The starting design is a nanobody directed at a SUI1 family translation initiation factor from Parabasalia. It sits against a largely helical face of the target, making most of its contacts through CDR3.

Target: MSADPFKDADLPEDPFDDKDDPTVGVISEPVNEVHIRIQQRNGKKCLTLVQGLPPKLNLKKVMQYFKKNFCCNGTIVEDDAAGRVLQLTGDQRKVIADFLINEKICRKEQVKIHGVL

Starting design: EVQLVESGGGTVQPGGSLRLSCEVSGTTVSTATLGWDRQAPGKQRELVATITSSGTTNYADSVKGRFAISRDKDKNTVYLEMNNLKPEDTAVYYCDVIPIAELYSDSPPSWGQGTQVTVSS

Backbone model:
């Protein structure tokens, strides 16, 4: 768990909660978190890694959408611990987080951006 | 139901110009990612140009500087202006519209019949 520049996923002004406590109301359902990370590759080049996207999404179509919408390249890789992970060229953390929240694919509280923006 | 109708293709000489149109119904062009793909005989379908809902455009290297994508939100239409056409631009051109609901579907994407562009001397 790292610092997250987004406080809440689905509500404006929703209080930021430390999600170690399962007593958060209707939120007793498991919280499916989406993690958006940067991986520095070589000097100024980087990759954006996205894991934990909602299982109802067609990840191949999502990748095609991201490539078109964010002018980048990418691939889907399988990781034993993280499952299917989307790798995108460049730092796409903000545009991906904004997309997921604005299109109601994820609540603000579900999206965890890692690293300094 | 999303329907796409491409038009504006034809046969031109090298160096010529064409303007492709794609009329969209069943969704709006203002909130979707729009694009043009093409497929030459015996080749894989390739991305040509995209325009985002905010108006940001992107082009394949092979067409950059020669093609321009645009949209008309009032007519719900997407355009591809093609200039300085070359024989390697010969292909069937397809309009592409990706509404958000499509990201949840395993069904094949909806696309039109395409419009033939032939560049020959």
């Amino acid at each position: 768990m790292s610092a997250d520049p987004f406080k809440d996923a689905d509500l404006p002004e929703d209080p930021f909660d430390d999600k170690d406590d399962p007593t958060v109301g209707v939120i007793s359902e498991p919280v499916n978190e989406v993690h958006i990370r940067i991986q520095q590759r070589n000097g100024k080049k980087c990759l954006t890694l996205v894991q934990g996207l909602p299982p109802k999404l067609n990840l191949k179509k999502v990748m095609q959408y991201f490539k078109k919408n964010f002018c980048c390249n990418g691939t889907i890789v399988e990781d034993d611990a993280a499952g299917r992970v989307l790798q995108l060229t460049g730092d796409q953390r903000k545009v991906i987080a904004d997309f997921l929240i604005n299109e109601k694919i994820c609540r603000k509280e579900q999206v965890k951006i890692h690293g300094v923006l | 139901e999303v329907q796409l109708v491409e038009s504006g293709g034809g046969t031109v000489q090298p160096g010529g110009s064409l303007r492709l149109s794609c009329e969209v119904s069943g969704t709006t062009v203002s909130t979707a990612t729009l694009g043009w793909d093409r497929q030459a005989p015996g080749k894989q379908r390739e991305l040509v140009a995209t325009i985002t809902s905010s108006g940001t455009t992107n082009y394949a290297d092979s067409v950059k500087g020669r093609f321009a994508i645009s949209r008309d939100k009032d007519k719900n239409t997407v355009y591809l202006e093609m200039n300085n056409l070359k024989p390697e631009d010969t292909a069937v051109y397809y309009c592409d519209v990706i509404p958000i609901a499509e990201l949840y579907s395993d069904s094949p994407p909806s696309w039109g019949q395409g419009t033939q562009v032939t560049v020959s001397s």

Residues are numbered sequentially along each chain, not by an antibody scheme. Every structure and outcome here is computed, and none comes from an experiment.

In CDR3, Asp96 forms a salt bridge with target Lys68, while Ile98 and Ile100 lie against target Tyr65. Leu103 packs on the target's Lys61, Val62 and Phe99, and Tyr104 on its Lys56 and Leu57. Binder residues 102 to 107 also supply hydrogen bonds to target Asn58 and Lys61, mostly through backbone atoms. Each design below mutates the incumbent, the best design so far, and is compared with it.

## Design 1: positions 96 and 106

With Asp96→Trp and Asp106→Glu, predicted affinity is lower. The aspartates formed a salt bridge with target Lys68 and a hydrogen bond to target Asn58, respectively. Tryptophan cannot pair with a charge, and glutamate may overreach, but the variant has no reliable pose in which to check either idea.

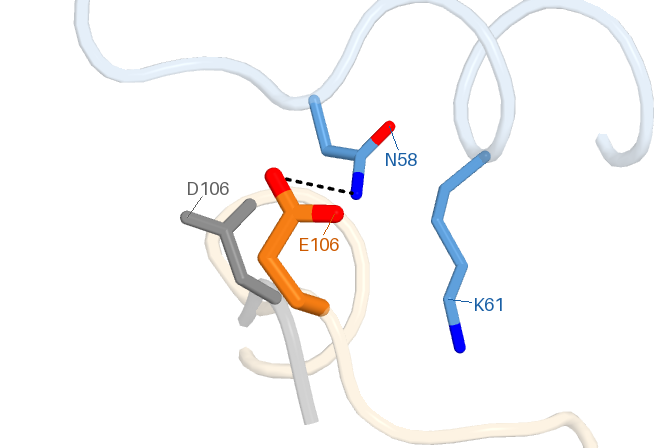
Asp106→Glu near target Asn58 and Lys61, with the old side chain in gray, the new one in orange and target residues in blue. In every panel, a dashed line is a polar contact in that particular model; the text counts only contacts that most of the models share.

## Design 2: positions 96 and 105

Asp96→Asn together with Ser105→Lys is expected to hurt, and no dependable pose emerges. Asparagine removes the charge that paired with target Lys68. Lysine brings a positive charge to a position whose backbone bonded to target Asn58 and Lys61. Either could be unwelcome on this lysine-rich surface, and the starting design remains the incumbent.

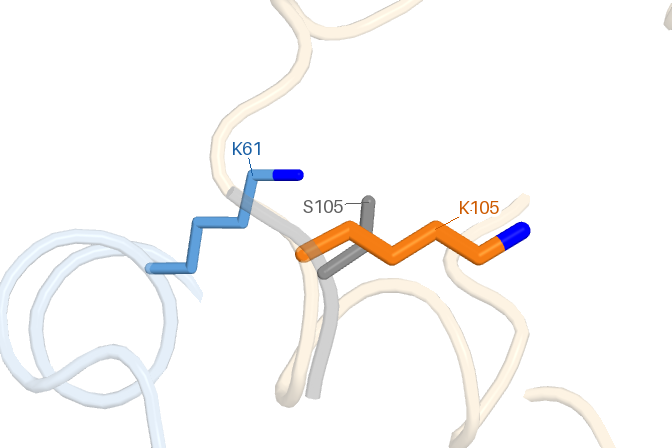
Ser105→Lys beside target Lys61.

## Design 3: positions 52 and 103

Thr52→Trp and Leu103→Phe are predicted to boost binding greatly. In CDR2, Thr52 only grazed target Asn69. Trp52 hydrogen-bonds to target Tyr65 and packs against the target's Phe70, Asp98, Phe99, Asn102 and Glu103. Phe103 keeps the leucine's contacts and adds target Tyr65. Both rings plausibly suit this aromatic patch, though their contributions cannot be separated.

The pose also shifts. Binder Leu47, Ser53 and Ser54 gain contacts with target Asn69, Glu103 and Asn102, respectively, while binder Thr50 leaves target Lys68 and binder Ile100 leaves target Phe99. Both mutations carry forward.

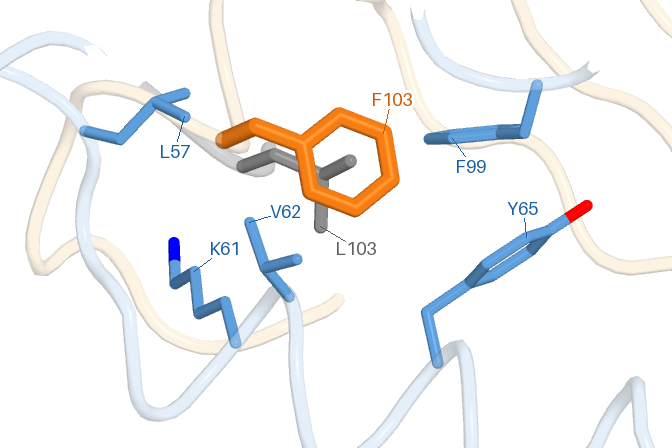
Leu103→Phe among target Leu57, Lys61, Val62, Tyr65 and Phe99.

## Design 4: positions 52 and 99

Predicted affinity is far lower with Trp52→Thr and Pro99→Glu, and the complex cannot be modelled with confidence. Threonine is too small to reproduce the tryptophan's broad packing. Binder Pro99 had no consistent target contact, but replacing it could loosen CDR3, so the reversion may not be the only cause.

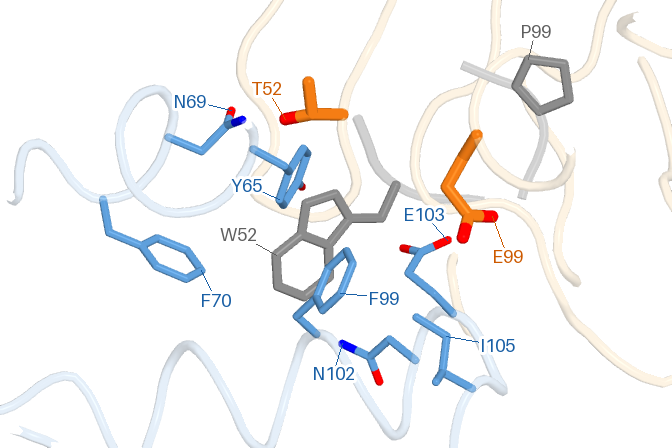
Trp52→Thr and Pro99→Glu, with target residues including Tyr65, Phe70 and Phe99.

## Design 5: position 33

Thr33→Ile is expected to help. In the incumbent, this CDR1 threonine rests on target Tyr65. Isoleucine keeps that contact and also reaches target Phe99. It retains threonine's branched shape while offering more nonpolar surface, which likely suits the two rings. This design becomes the incumbent.

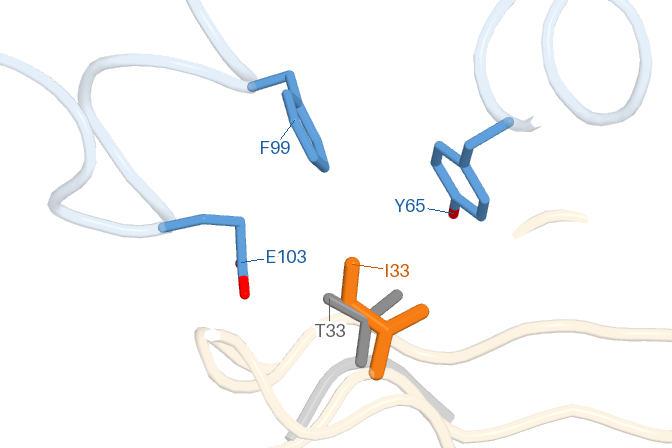
Thr33→Ile near target Tyr65, Phe99 and Glu103.

## Design 6: positions 103 and 107

Phe103→Tyr with Ser107→Phe is predicted to diminish binding sharply. No trustworthy pose remains. Tyrosine may push a hydroxyl into the greasy site around target Val62 and Phe99, and a bulky ring at binder position 107 may disturb the backbone bond to target Lys61.

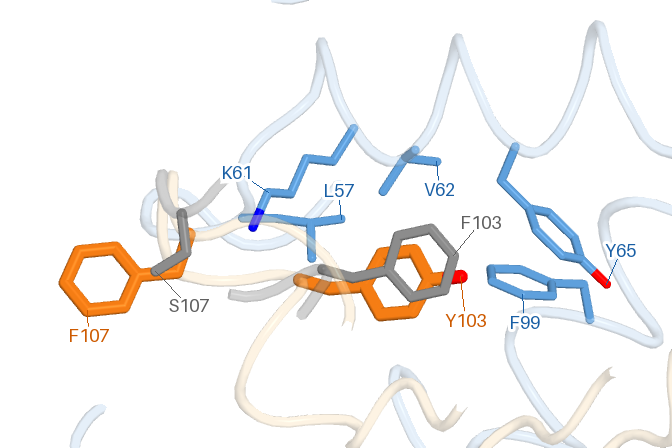
Phe103→Tyr and Ser107→Phe, with target Leu57, Lys61, Val62, Tyr65 and Phe99.

## Design 7: positions 29 and 105

For Val29→Ile and Ser105→Asp, predicted affinity is higher. Asp105 preserves the serine's backbone bonds to target Asn58 and Lys61 and adds a salt bridge to that lysine. Binder position 29 makes no lasting target contact before or after. The charge pair is the likelier explanation, although it is not tested alone. The new incumbent carries both mutations.

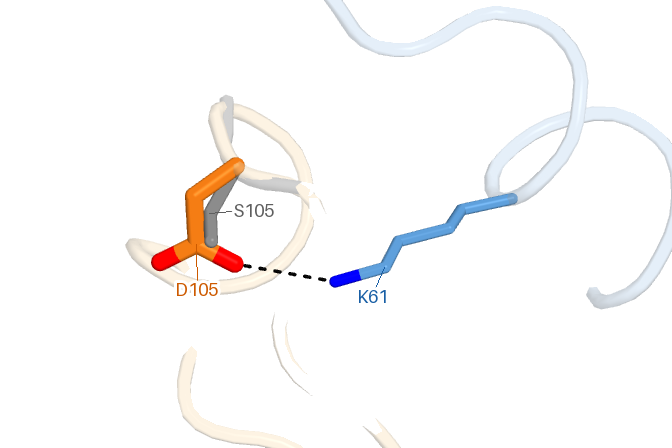
Ser105→Asp beside target Lys61.

## Design 8: positions 103 and 104

Phe103→Arg and Tyr104→Trp are expected to hurt badly, leaving the pose uncertain. Arginine puts a positive charge where phenylalanine packed against target Lys61 and its nonpolar neighbours. Tryptophan may also be too large for the tyrosine's place on target Lys56 and Leu57.

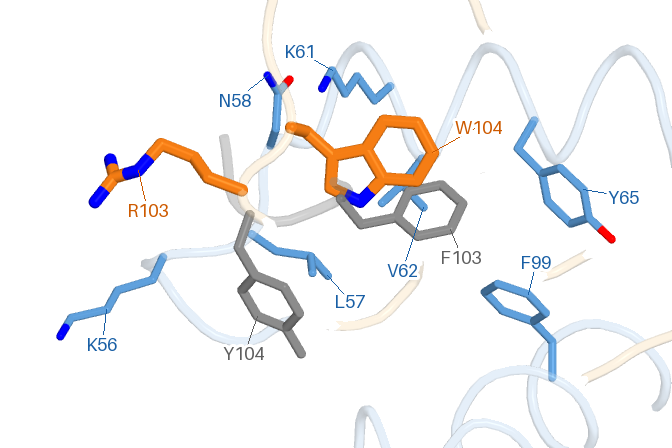
Phe103→Arg and Tyr104→Trp laid onto the earlier design's pose, with target residues including Lys56, Leu57, Lys61 and Phe99.

## Design 9: position 107

Ser107→Ala leaves predicted affinity essentially unchanged. Both residues bond to target Lys61 through the backbone, so the serine hydroxyl appears dispensable. The incumbent keeps Ser107.

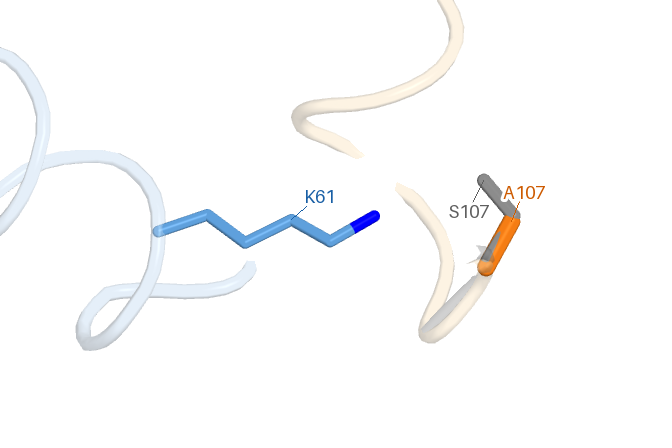
Ser107→Ala beside target Lys61.

## Design 10: positions 52 and 107

Trp52→Tyr plus Ser107→Gly is predicted to diminish binding severely, and no convincing pose is found. Tyrosine's single ring may not span the patch that tryptophan covered, from target Tyr65 to Glu103. Glycine could also make the backbone that bonds to target Lys61 too flexible.

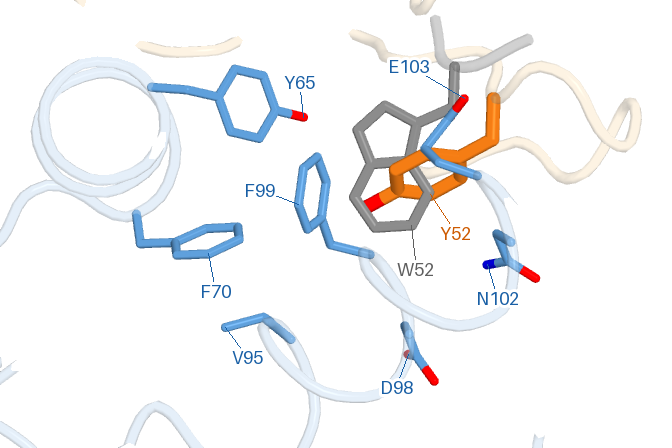
Trp52→Tyr with target residues including Tyr65, Phe70, Phe99 and Glu103.

## Design 11: position 104

With Tyr104→His alone, predicted affinity is much lower. Histidine still packs on target Lys56 and Leu57, so the list of partners does not explain the drop. Its smaller, more polar ring may cover them less well.

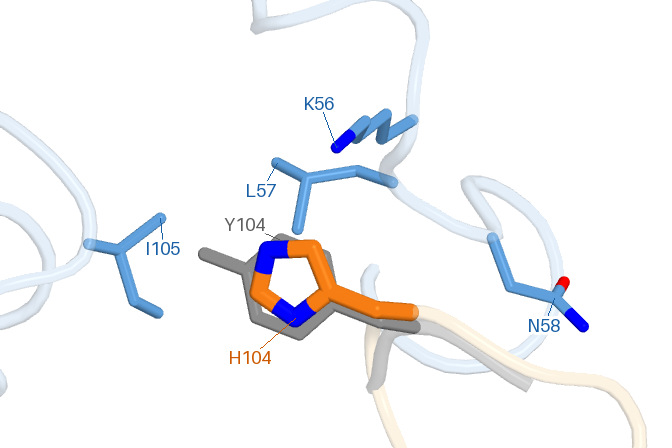
Tyr104→His near target Lys56, Leu57, Asn58 and Ile105.

## Design 12: position 56

Thr56→Asn is expected to make little difference. Both polar side chains merely brush target Asn102, suggesting that this edge of CDR2 contributes little. The incumbent retains threonine.

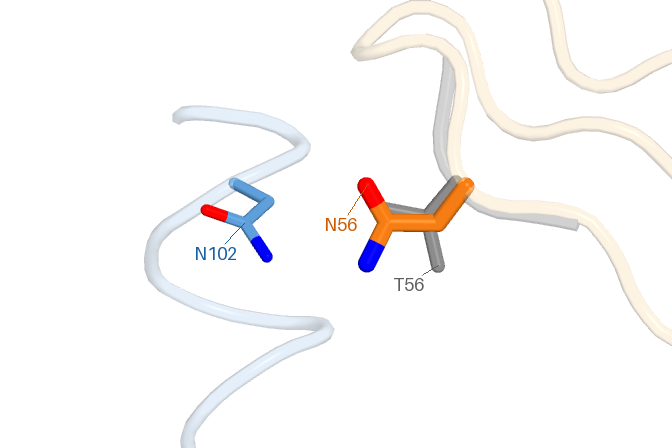
Thr56→Asn near target Asn102.

## Design 13: position 103

Phe103→Ile is predicted to diminish binding greatly. The ring lay against the target's Lys61, Val62, Tyr65 and Phe99, whereas the variant has no secure pose. Hydrophobicity alone seems insufficient. Leucine supported a pose in the starting design, so isoleucine's branching next to the backbone may be part of the problem.

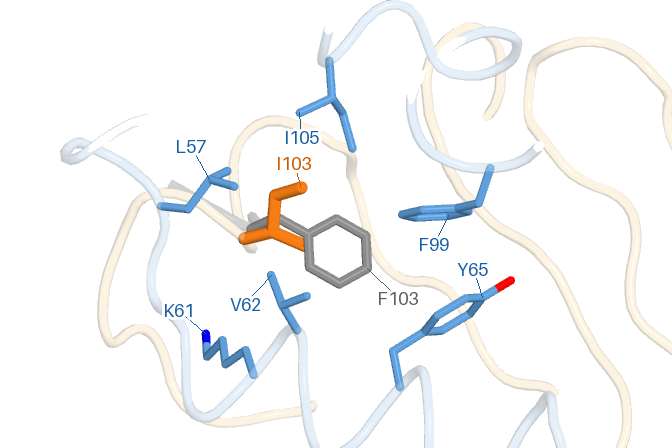
Phe103→Ile among target residues including Lys61, Val62, Tyr65 and Phe99.

## Design 14: positions 103 and 106

Combining Phe103→Tyr with Asp106→Leu gives far lower predicted affinity and no reliable pose. Leucine's side chain cannot replace the aspartate's hydrogen bond to target Asn58. Tyrosine at binder position 103 again accompanies a large loss, which makes its hydroxyl suspect, but it again has a partner mutation.

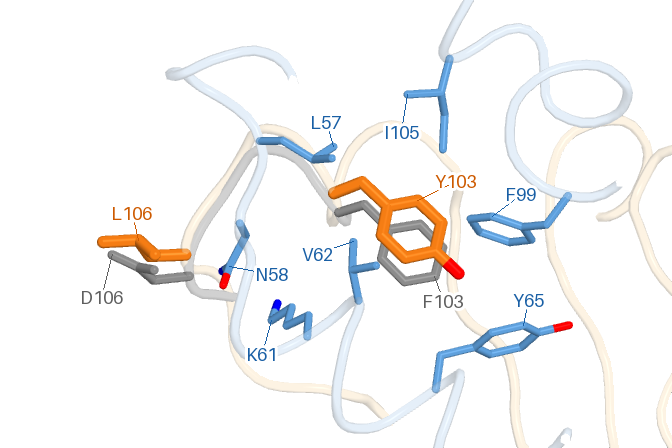
Phe103→Tyr and Asp106→Leu, with target residues including Asn58, Val62 and Phe99.

## Design 15: positions 103 and 105

Phe103→Pro and Asp105→Glu are expected to hurt considerably, and the binder's placement becomes unclear. Proline removes the ring and the backbone NH at a position that bonded to the backbone of target Asn58. Glutamate keeps the charge that paired with target Lys61 and looks the milder change, though its own effect is unknown.

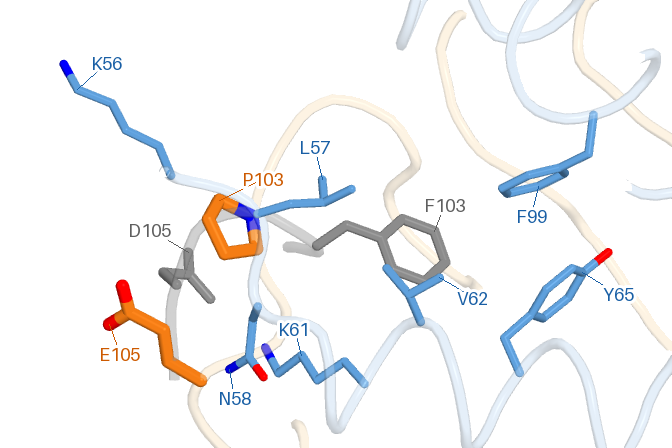
Phe103→Pro and Asp105→Glu laid onto the earlier design's pose, with target residues including Asn58, Lys61 and Tyr65.

## Design 16: positions 52 and 107

Predicted affinity is far lower for Trp52→Tyr with Ser107→Tyr, again without a credible pose. The smaller ring at binder position 52 may give up packing around target Phe70 and Phe99, while the larger one at 107 may crowd the loop near target Lys61.

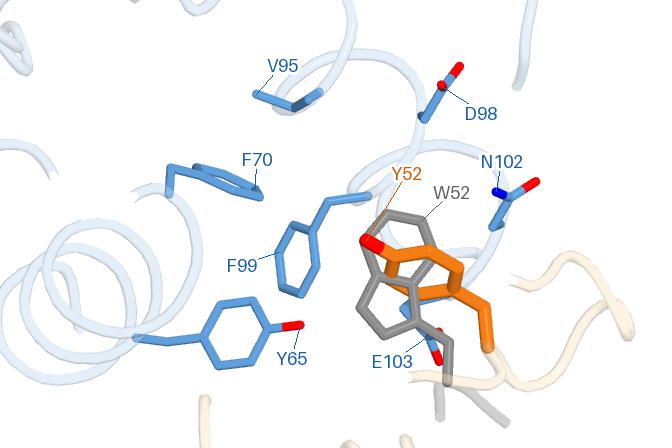
Trp52→Tyr with target residues including Tyr65, Phe70, Asp98 and Asn102.

## What the target wants

The best design overall is design 7, which carries Val29→Ile, Thr33→Ile, Thr52→Trp, Leu103→Phe and Ser105→Asp. Its modelled interface is confident, and its predicted affinity is far higher than that of the starting design.

Final design: EVQLVESGGGTVQPGGSLRLSCEVSGTTISTAILGWDRQAPGKQRELVATIWSSGTTNYADSVKGRFAISRDKDKNTVYLEMNNLKPEDTAVYYCDVIPIAEFYDDSPPSWGQGTQVTVSS

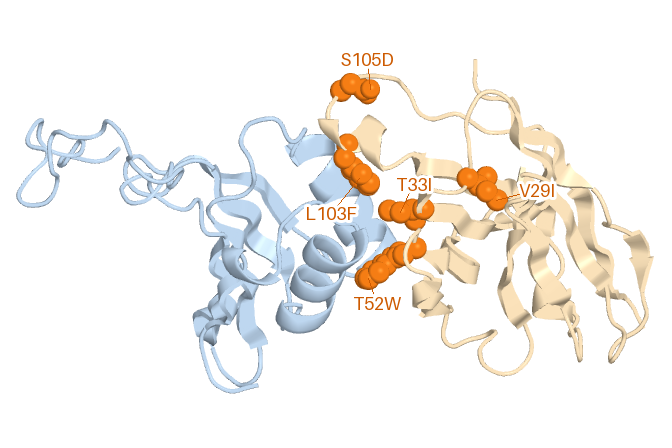
The final complex, with the target in pale blue, the binder in pale orange and side chains that differ from the start as orange spheres.

The predictions favor large, well-fitted nonpolar side chains around target Tyr65 and Phe99: tryptophan at binder position 52, phenylalanine at 103 and isoleucine at 33. They also favor tyrosine over histidine at binder position 104, against target Lys56 and Leu57.

Around this core, the favored design meets the target's lysines with acids: Asp37 and Asp96 pair with Lys68, and Asp105 with Lys61. Binder Ser53 and Ser54 hydrogen-bond to target Glu103, while binder Asp106 and the CDR3 backbone hold target Asn58.

Binder positions 56 and 107 tolerate the modest swaps to asparagine and alanine, respectively. The predictions argue against isoleucine at 103 and histidine at 104. Less directly, since these changes came in pairs, they discourage shrinking Trp52, removing the charge of Asp96, and placing polar residues or proline at 103, lysine at 105 or bulky rings at 107.